Designing a minibinder against a 3-hydroxylacyl-ACP dehydratase

A tryptophan on one of the target's helices marked the binding site, flanked by a strand and several loops. The target was a 3-hydroxylacyl-ACP dehydratase from Holophagaceae, or possibly one domain of it, and the binder was an 88-residue miniprotein. All structures and binding effects here, however plausible, were computed rather than measured.

Target sequence: MRPAEDLLVHRPPMLLLDAVLDHRRDGILARARVDPGAWYADARGAMPAWFGLELMAQAIAAYGGLNRRAQDREPRLGYLLGTRAYTCTLPAFPAGSELGIHAELKYLDDSGLSAFACGITLDGEEVATAILKTFEGERP

Starting design: DGDGDTLTATIYIDDDGRLTKIITEFEGVVQEFDLNVPVEPGAEIRIALLFALRAQYYFPKIKKVRVRVVDEDGNIVKDEVVEVPPPR

Predicted structure:
């Protein structure tokens, strides 16, 4: 398990992931906990469902950060180009929930364009899914 | 919005109160997000802030977000500018 802050350029309050649990050549599993006192929390202390996009995007960024760290390079963001069909079966993730966020690389082309199949689990159930399209070209 | 520091976030909400699309634009860079989730009334500002904070990591000069909300008929039902806190 690795702290997400070591792998991401994001910092509180925008840093939403707390750790990476697993990293493979073609995917990542990260963890987040819904904090009822956080800036994103609704009246019930829950994280609204539309934040799931950011959770998925940060998991992808952590995947890239781990790859860069293996090359002794600093973390940086790839561009999030858009999402396809983000859906969630819940209107919000309940206060205190521990969420699993997975992202699996489905393709990468020569220009650095990639697509990830992403999901969020709560209590072992996949409650949100999306395809995220990203671009990570050369280092500036 | 005259300083080139404002990201535009256009937020589409259907008649059932579901968020269906977000389009952001800054300096010709456009991102489009297709989704289908419920939103509580008044969440539009918080949605726009999330995407502006995200964009700030690419474009640190972003200091404001123009929040445009479009209903299912294509009417702009909200169009206002709010400050974006700096990223940490």
């Amino acid at each position: 398990m690795r702290p997400a802050e070591d792998l991401l350029v994001h910092r509180p309050p925008m840093l939403l992931l707390d750790a990476v649990l697993d990293h493979r050549r073609d995917g990542i599993l990260a963890r987040a906990r819904v904090d009822p006192g956080a800036w994103y929390a609704d009246a019930r202390g829950a994280m609204p469902a539309w934040f799931g996009l950011e959770l998925m995007a940060q998991a992808i960024a952590a995947y890239g950060g781990l790859n860069r760290r293996a090359q002794d390079r600093e973390p940086r963001l790839g561009y999030l180009l858009g999402t396809r069909a983000y859906t969630c079966t819940l209107p919000a993730f309940p206060a205190g929930s521990e969420l699993g966020i997975h992202a699996e690389l489905k393709y990468l082309d020569d220009s650095g364009l990639s697509a990830f199949a992403c999901g969020i689990t709560l209590d072992g159930e996949e409650v949100a899914t999306a395809i995220l399209k990203t671009f990570e070209g050369e280092r500036p | 919005d005259g300083d080139g520091d404002t990201l535009t976030a256009t937020i589409y909400i259907d008649d059932d109160g579901r968020l269906t699309k977000i389009i952001t634009e800054f300096e010709g860079v456009v991102q489009e997000f297709d989704l289908n989730v419920p939103v509580e009334p008044g969440a539009e500002i918080r949605i726009a802030l999330l995407f502006a904070l995200r964009a700030q990591y690419y474009f640190p000069k972003i200091k404001k977000v123009r929040v445009r909300v479009v209903d299912e008929d294509g009417n702009i039902v909200k169009d206002e500018v709010v400050e974006v806190p700096p990223p940490r």

Initially, the binder's third strand paired with the target's backbone from Thr83 to Tyr86. Binder Leu19, Val37, Arg46, Ile47 and Leu50 surrounded the target's Trp50, while the rest of the binder's helix reached toward target Met14, Glu54 and Leu77. Each trial was built on and compared with the working design, the best so far. Swapped residues always belong to the binder.

Trial 1. Introducing leucine in place of Phe51 and phenylalanine in place of Arg54 brought a decline in predicted binding. Helix residue Arg54 had formed a salt bridge with the target's Glu54. The uncharged ring lay against that glutamate and target His10 and Met14, while Leu51 lost a faint contact with target Leu53. Covering a carboxylate with a nonpolar ring may have been costly. The starting design was kept.

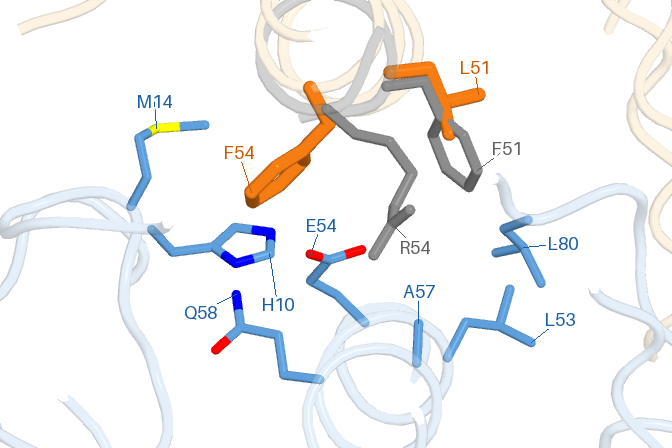
Phenylalanine in place of Arg54 and leucine in place of Phe51 near target His10, Met14, Leu53 and Glu54, with old side chains gray, new ones orange and target residues blue. Here and below, any dashes link polar atoms that lie close in one sampled model; the text goes by what most predictions agree on, which may be fewer bonds.

Trial 2. The variant with serine in place of Glu32, lysine in place of Leu53 and tyrosine in place of Arg54 showed a loss of predicted affinity. Ser32 extended the strand pairing to target Leu81, and Tyr54 traded the salt bridge for hydrogen bonds to the backbone of target Gly78 and Leu80. But where Leu53 had rested on target Met14 and Trp39, lysine only grazed Met14. A charge probably suited that greasy patch poorly. The swaps were dropped.

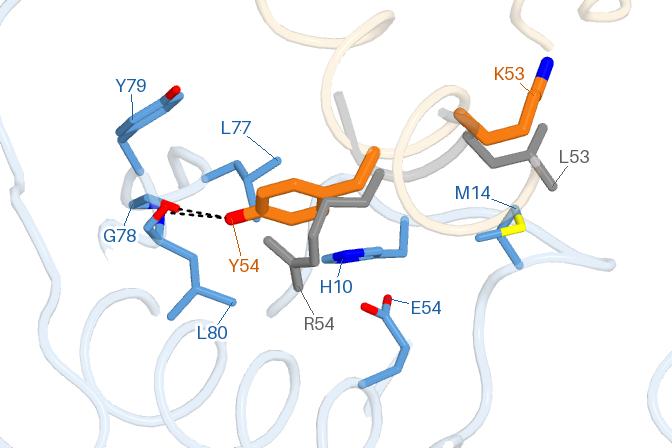
Tyrosine in place of Arg54 and lysine in place of Leu53, with target Met14, Glu54, Gly78 and Leu80.

Trial 3. With phenylalanine in place of Tyr57, leucine in place of Tyr58 and methionine in place of Arg88, the modelled complex was about as tight as before. The tyrosines, both on the helix, had hydrogen-bonded to the backbone of target Arg11 and Gly78. Those bonds vanished, but Phe57 still touched target His10, Met14 and Leu77, and Leu58 kept target Leu77 and Tyr79 while gaining a backbone bond to target Arg139. In the tail, Met88 retained target Pro13. The hydroxyls appeared dispensable in this combination, and the starting design stayed.

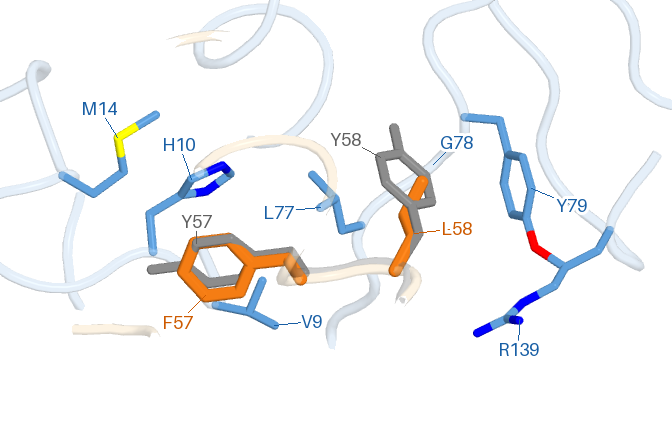
Phenylalanine in place of Tyr57 and leucine in place of Tyr58, with target His10, Met14, Leu77, Tyr79 and Arg139.

Trial 4. Putting aspartate in place of Gln31, glutamate in place of Leu35 and histidine in place of Arg46 lowered predicted binding. His46 stayed against target Trp50 but lost arginine's hydrogen bonds to the backbone of target Trp39 and Tyr40. On the strand, Asp31 gave up a bond to target Leu80, and Glu35 set a charge against target Tyr86, where leucine had offered a nonpolar surface. Any of these could have contributed, and none was kept.

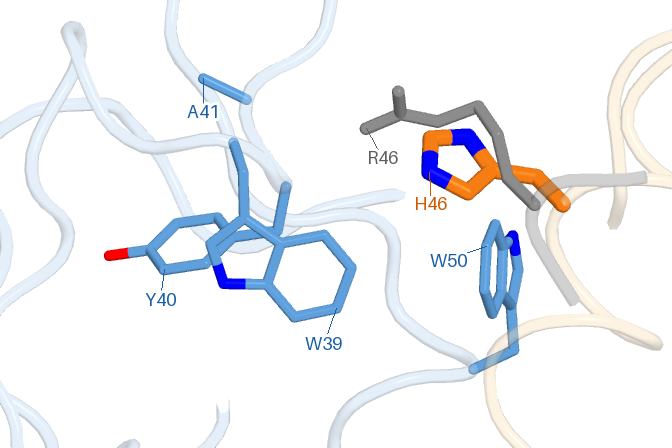
Histidine in place of Arg46, with target Trp39, Tyr40 and Trp50.

Trial 5. The variant with aspartate in place of Val39 and isoleucine in place of Leu50 had roughly unchanged predicted affinity. Ile50 preserved leucine's contacts with target Met14, Trp50, Phe51 and Glu54 and added Trp39, so this hollow seemed to accept either isomer. Loop residue 39, which had only brushed target Trp50, now had no stable partner. The starting design remained.

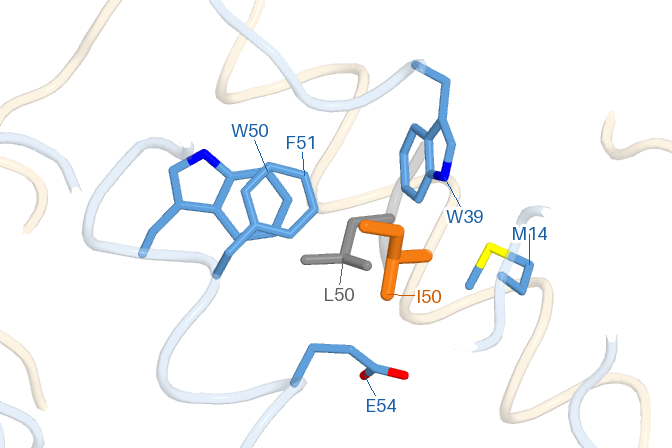
Isoleucine in place of Leu50, with target Met14, Trp39, Trp50, Phe51 and Glu54.

Trial 6. When alanine in place of Val37, proline in place of Leu53 and glutamine in place of Arg54 were introduced, the modelled complex was much weaker. Loop residue Val37 had fitted against target Ala49, Trp50 and Tyr86, whereas alanine hardly reached even Tyr86. Pro53 largely withdrew from target Met14 and Trp39, and proline, lacking a backbone NH, may have disturbed the helix. Gln54 exchanged the salt bridge for a bond to target Gly78. All were discarded.

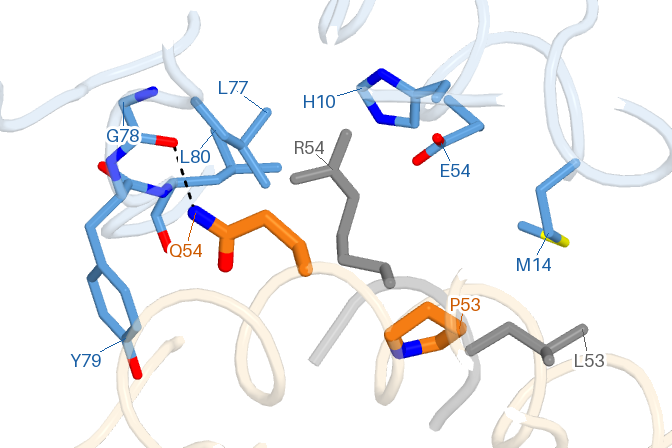
Glutamine in place of Arg54 and proline in place of Leu53, with target Met14, Glu54, Gly78 and Leu80.

Trial 7. Introducing leucine in place of Gly2 and leucine in place of Arg46 improved predicted binding. Leu46 surrendered arginine's hydrogen bonds but nestled among target Trp39, Trp50 and Phe51. Burying a nonpolar side chain among these rings plausibly paid better than holding a charged one there. Residue 2 had no lasting target contact either way, making position 46 the likelier cause, though neither was tested alone. Both swaps entered the working design.

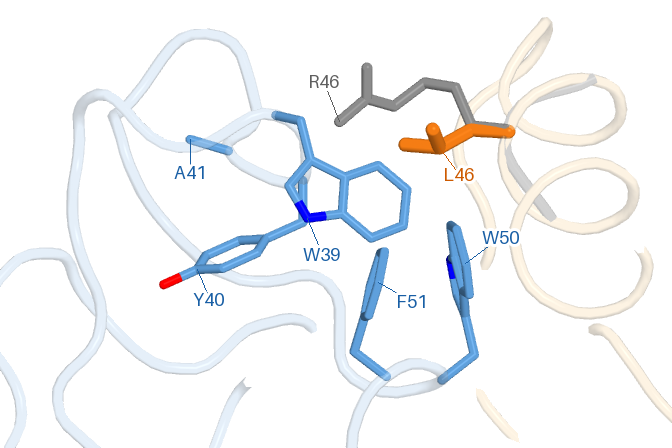
Leucine in place of Arg46, with target Trp39, Tyr40, Trp50 and Phe51.

Trial 8. The variant with alanine in place of Leu35 and glutamate in place of Tyr58 showed a large loss of predicted affinity. Tyr58 had covered target Leu77, Gly78 and Tyr79, but glutamate scarcely met Tyr79. Ala35 lost target Leu53 while picking up Trp50, and binder Glu32 came unpaired from target Thr83. Reduced nonpolar coverage and looser strand pairing probably both mattered. Neither swap was kept.

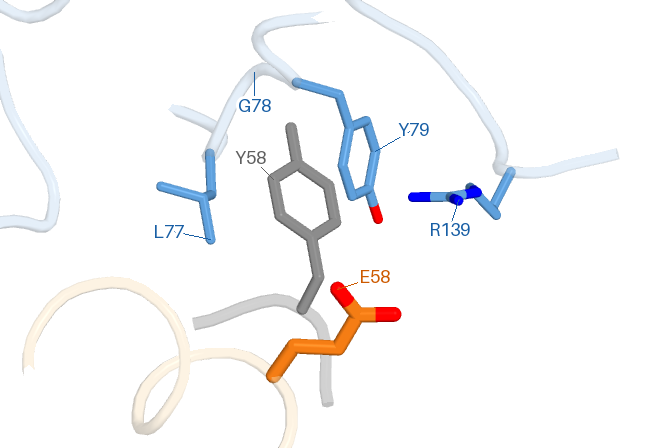
Glutamate in place of Tyr58, with target Leu77, Gly78 and Tyr79.

Trial 9. With phenylalanine in place of both Leu46 and Ile47, the complex was predicted to be far weaker. Both rings touched target Trp50, but position 46 lost target Trp39 and Phe51, and binder Leu19 lost Trp50. The larger side chains apparently could not settle into the space around the tryptophan. The working design stood.

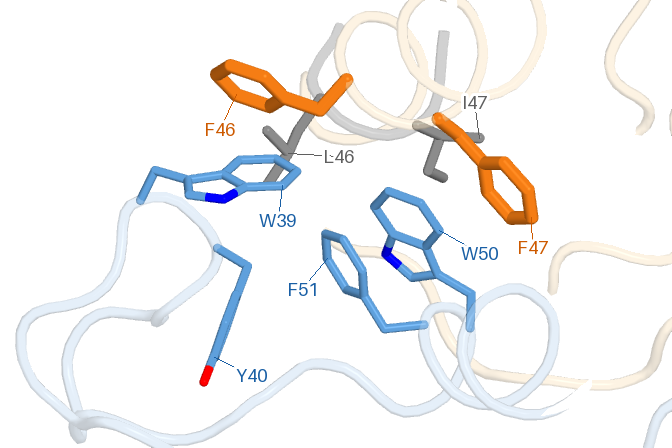
Phenylalanine in place of Leu46 and Ile47, with target Trp39, Trp50 and Phe51.

Trial 10. Placing phenylalanine in place of Leu19 and alanine in place of both Leu35 and Val37 reduced predicted binding. Phe19, on the second strand, kept target Trp50 and added a backbone hydrogen bond to it. However, Ala35 again lost target Leu53, and Ala37 retained only traces of valine's contacts with target Ala49, Trp50 and Cys88. Methyl groups were probably too small to fill this side of the site. The swaps were dropped.

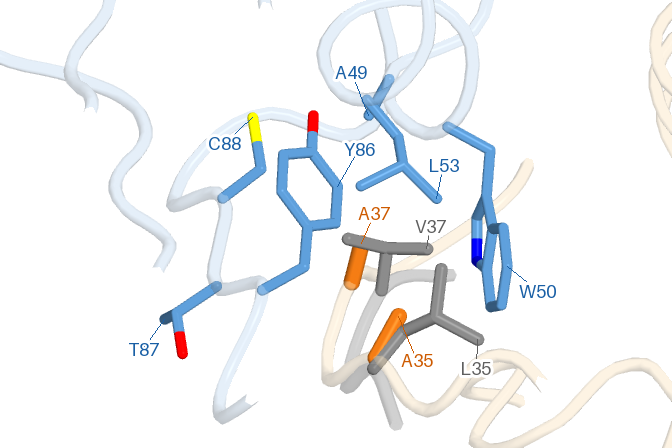
Alanine in place of Val37 and Leu35, with target Ala49, Trp50, Leu53, Tyr86 and Cys88.

Trial 11. The variant with tyrosine in place of Leu19 and phenylalanine in place of Tyr57 fell sharply in predicted affinity. Tyr19 still touched target Trp50, but Phe57 lost target His10 and Met14, and binder Glu32 and Asp34 lost their pairing with target Thr83. Since Phe57 had been tolerated in trial 3, the bulkier residue 19 may have shifted the binder, although the backgrounds differed. Neither swap was retained.

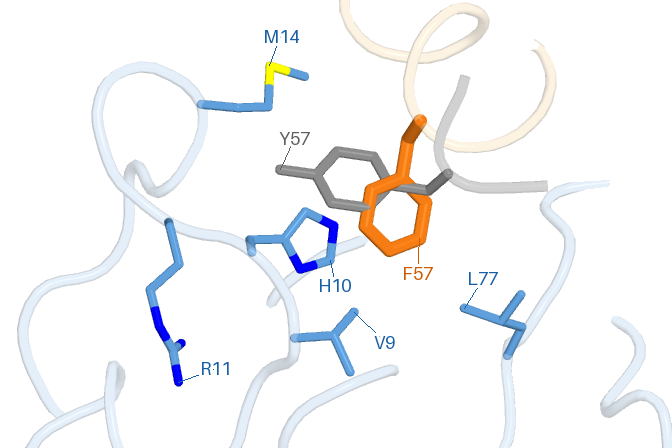
Phenylalanine in place of Tyr57, with target Val9, His10, Met14 and Leu77.

Trial 12. When methionine in place of Ile47, phenylalanine in place of Tyr58 and tyrosine in place of Arg88 were introduced, the modelled complex was weaker. Met47 kept target Trp50. Phe58 covered the same surface as tyrosine but could not hydrogen-bond to target Gly78, and residue 88 left target Pro13. The Gly78 bond had also vanished in trial 3 without a net penalty, so the contacts gave no single explanation. The working design was unchanged.

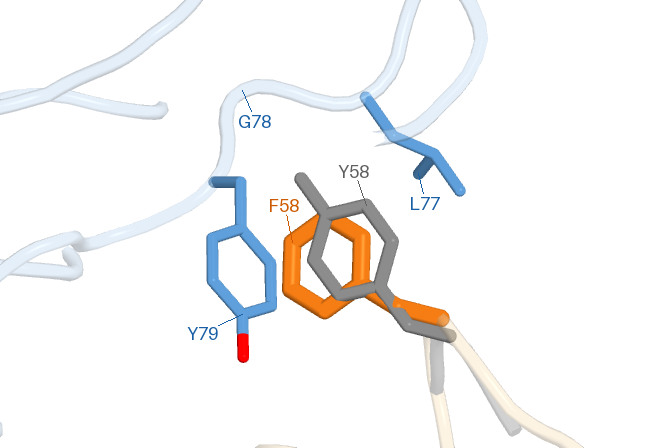
Phenylalanine in place of Tyr58, with target Leu77, Gly78 and Tyr79.

Trial 13. Introducing valine in place of Gln31 and isoleucine in place of Asp34 produced no real shift in predicted binding. Val31 traded target Tyr79 and a bond to Leu80 for contact with Leu81. Ile34 lost a salt bridge to target Arg84 but lay against it and stayed paired with target Thr83 and Tyr86. Strand pairing uses backbone atoms, which may explain the tolerance. The swaps were not adopted.

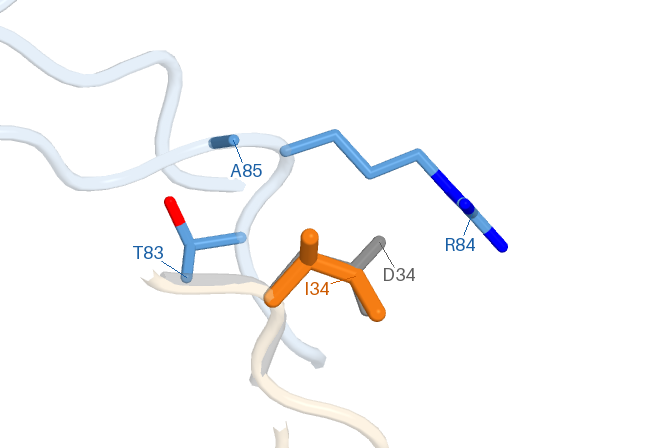
Isoleucine in place of Asp34, with target Thr83, Arg84 and Ala85.

Trial 14. The variant with glutamate in place of Gln31, threonine in place of Val37 and alanine in place of Pro38 about matched the working design's predicted affinity. Glu31 moved to target Leu81, and Ala38 kept target Pro91. Thr37 held target Ala49 and Tyr86, though not Trp50, Thr87 or Cys88. Its valine-like branching perhaps preserved enough of the fit. Nothing was carried forward.

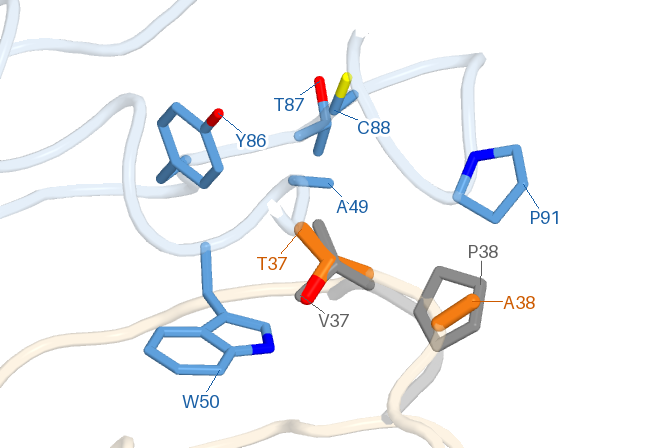
Threonine in place of Val37 and alanine in place of Pro38, with target Ala49, Trp50, Tyr86 and Pro91.

Trial 15. With proline in place of Val37, asparagine in place of Arg54 and phenylalanine in place of Tyr57, the modelled complex was much weaker. Pro37 lost target Ala49, Trp50 and Tyr86, and nearby Asp34 came unpaired from target Thr83, suggesting that proline distorted the loop. Asn54 kept a hydrogen bond to target Glu54 but no longer reached Leu80, and Phe57 lost target Met14. All were set aside.

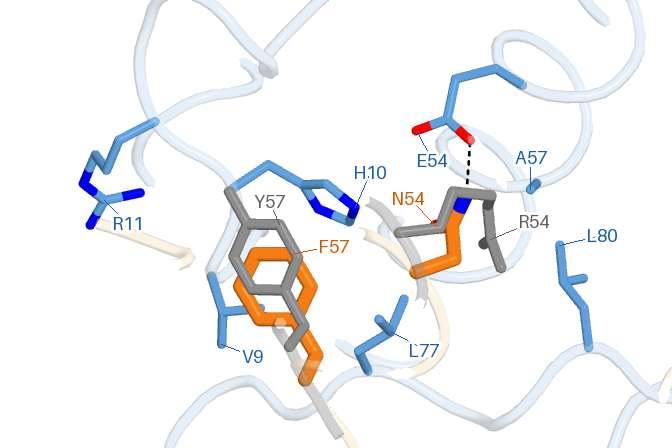
Phenylalanine in place of Tyr57 and asparagine in place of Arg54, with target Val9, His10, Glu54 and Leu80.

Trial 16. Introducing phenylalanine in place of Val29, glutamine in place of Arg54 and valine in place of Pro87 raised predicted binding. On the third strand, Val29 had touched only target Tyr79, while the ring also reached Leu81 and Pro140, and binder Glu32 gained pairing with Leu81. Gln54 merely skimmed target Glu54, so the salt bridge was evidently not essential. Residue 87 remained without a stable partner. Phe29's broader coverage was the likeliest, though unisolated, source of the gain. All three swaps joined the working design.

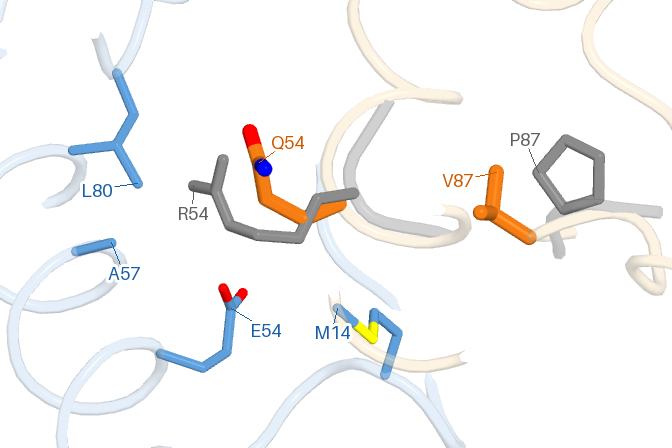
Glutamine in place of Arg54 and valine in place of Pro87, with target Met14, Glu54 and Leu80.

Trial 17. The variant with tyrosine in place of Val39, valine in place of Leu46 and isoleucine in place of Tyr58 showed a loss of predicted affinity. Tyr39 found no lasting partner, and the shorter Val46 no longer reached target Trp39. Ile58 gained target Pro140 but lost Leu77 and the hydrogen bonds to Gly78 and Leu80. Part of the strand pairing also disappeared, so the cost was probably shared. The swaps were dropped.

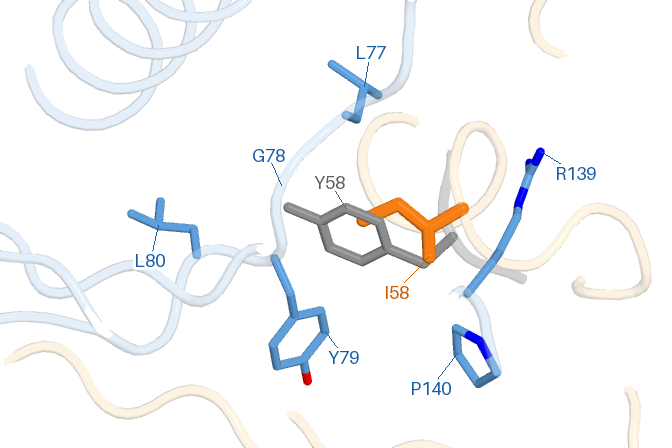
Isoleucine in place of Tyr58, with target Leu77, Gly78, Tyr79, Leu80 and Pro140.

The best design overall came from trial 16 and carried Leu2, Phe29, Leu46, Gln54 and Val87. It was predicted to bind far better than the starting design, with a confidently modelled interface.

Final design: DLDGDTLTATIYIDDDGRLTKIITEFEGFVQEFDLNVPVEPGAEILIALLFALQAQYYFPKIKKVRVRVVDEDGNIVKDEVVEVPPVR

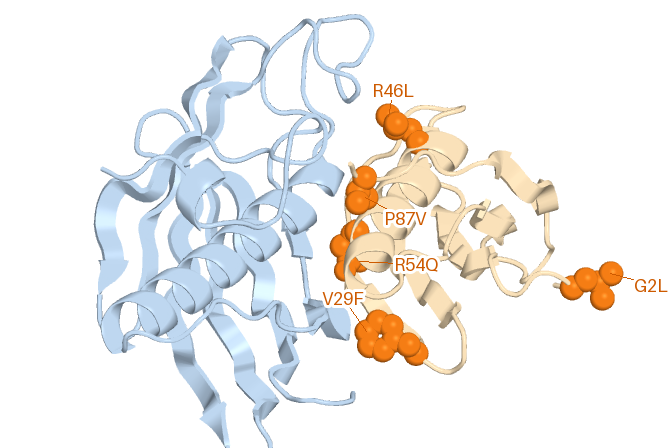
The final complex, with the target pale blue, the binder pale orange and side chains that differ from the start as orange spheres.

For this target, the predictions favored medium-sized aliphatic side chains around its Trp50: leucine at binder positions 19 and 46, isoleucine at 47, leucine or isoleucine at 50, and valine at 37, where threonine was tolerated. They also favored leucine at binder position 35 against target Tyr86, and at 53 against target Met14 and Trp39. Binder residues 32 to 36 supplied backbone pairing along target Leu81 to Tyr86, with some side-chain freedom at 31 and 34. Aromatic rings suited binder position 29, against target Tyr79 and Leu81, and positions 57 and 58, where tyrosine was the safest choice. Binder position 54 did not need its salt bridge.

The predictions argued against rings at binder positions 19, 46, 47 and 54, charges at 35, 53 and 58, alanine at 35 or 37, and proline at 37 or 53. Because these swaps all came in combinations, each warning remained an inference.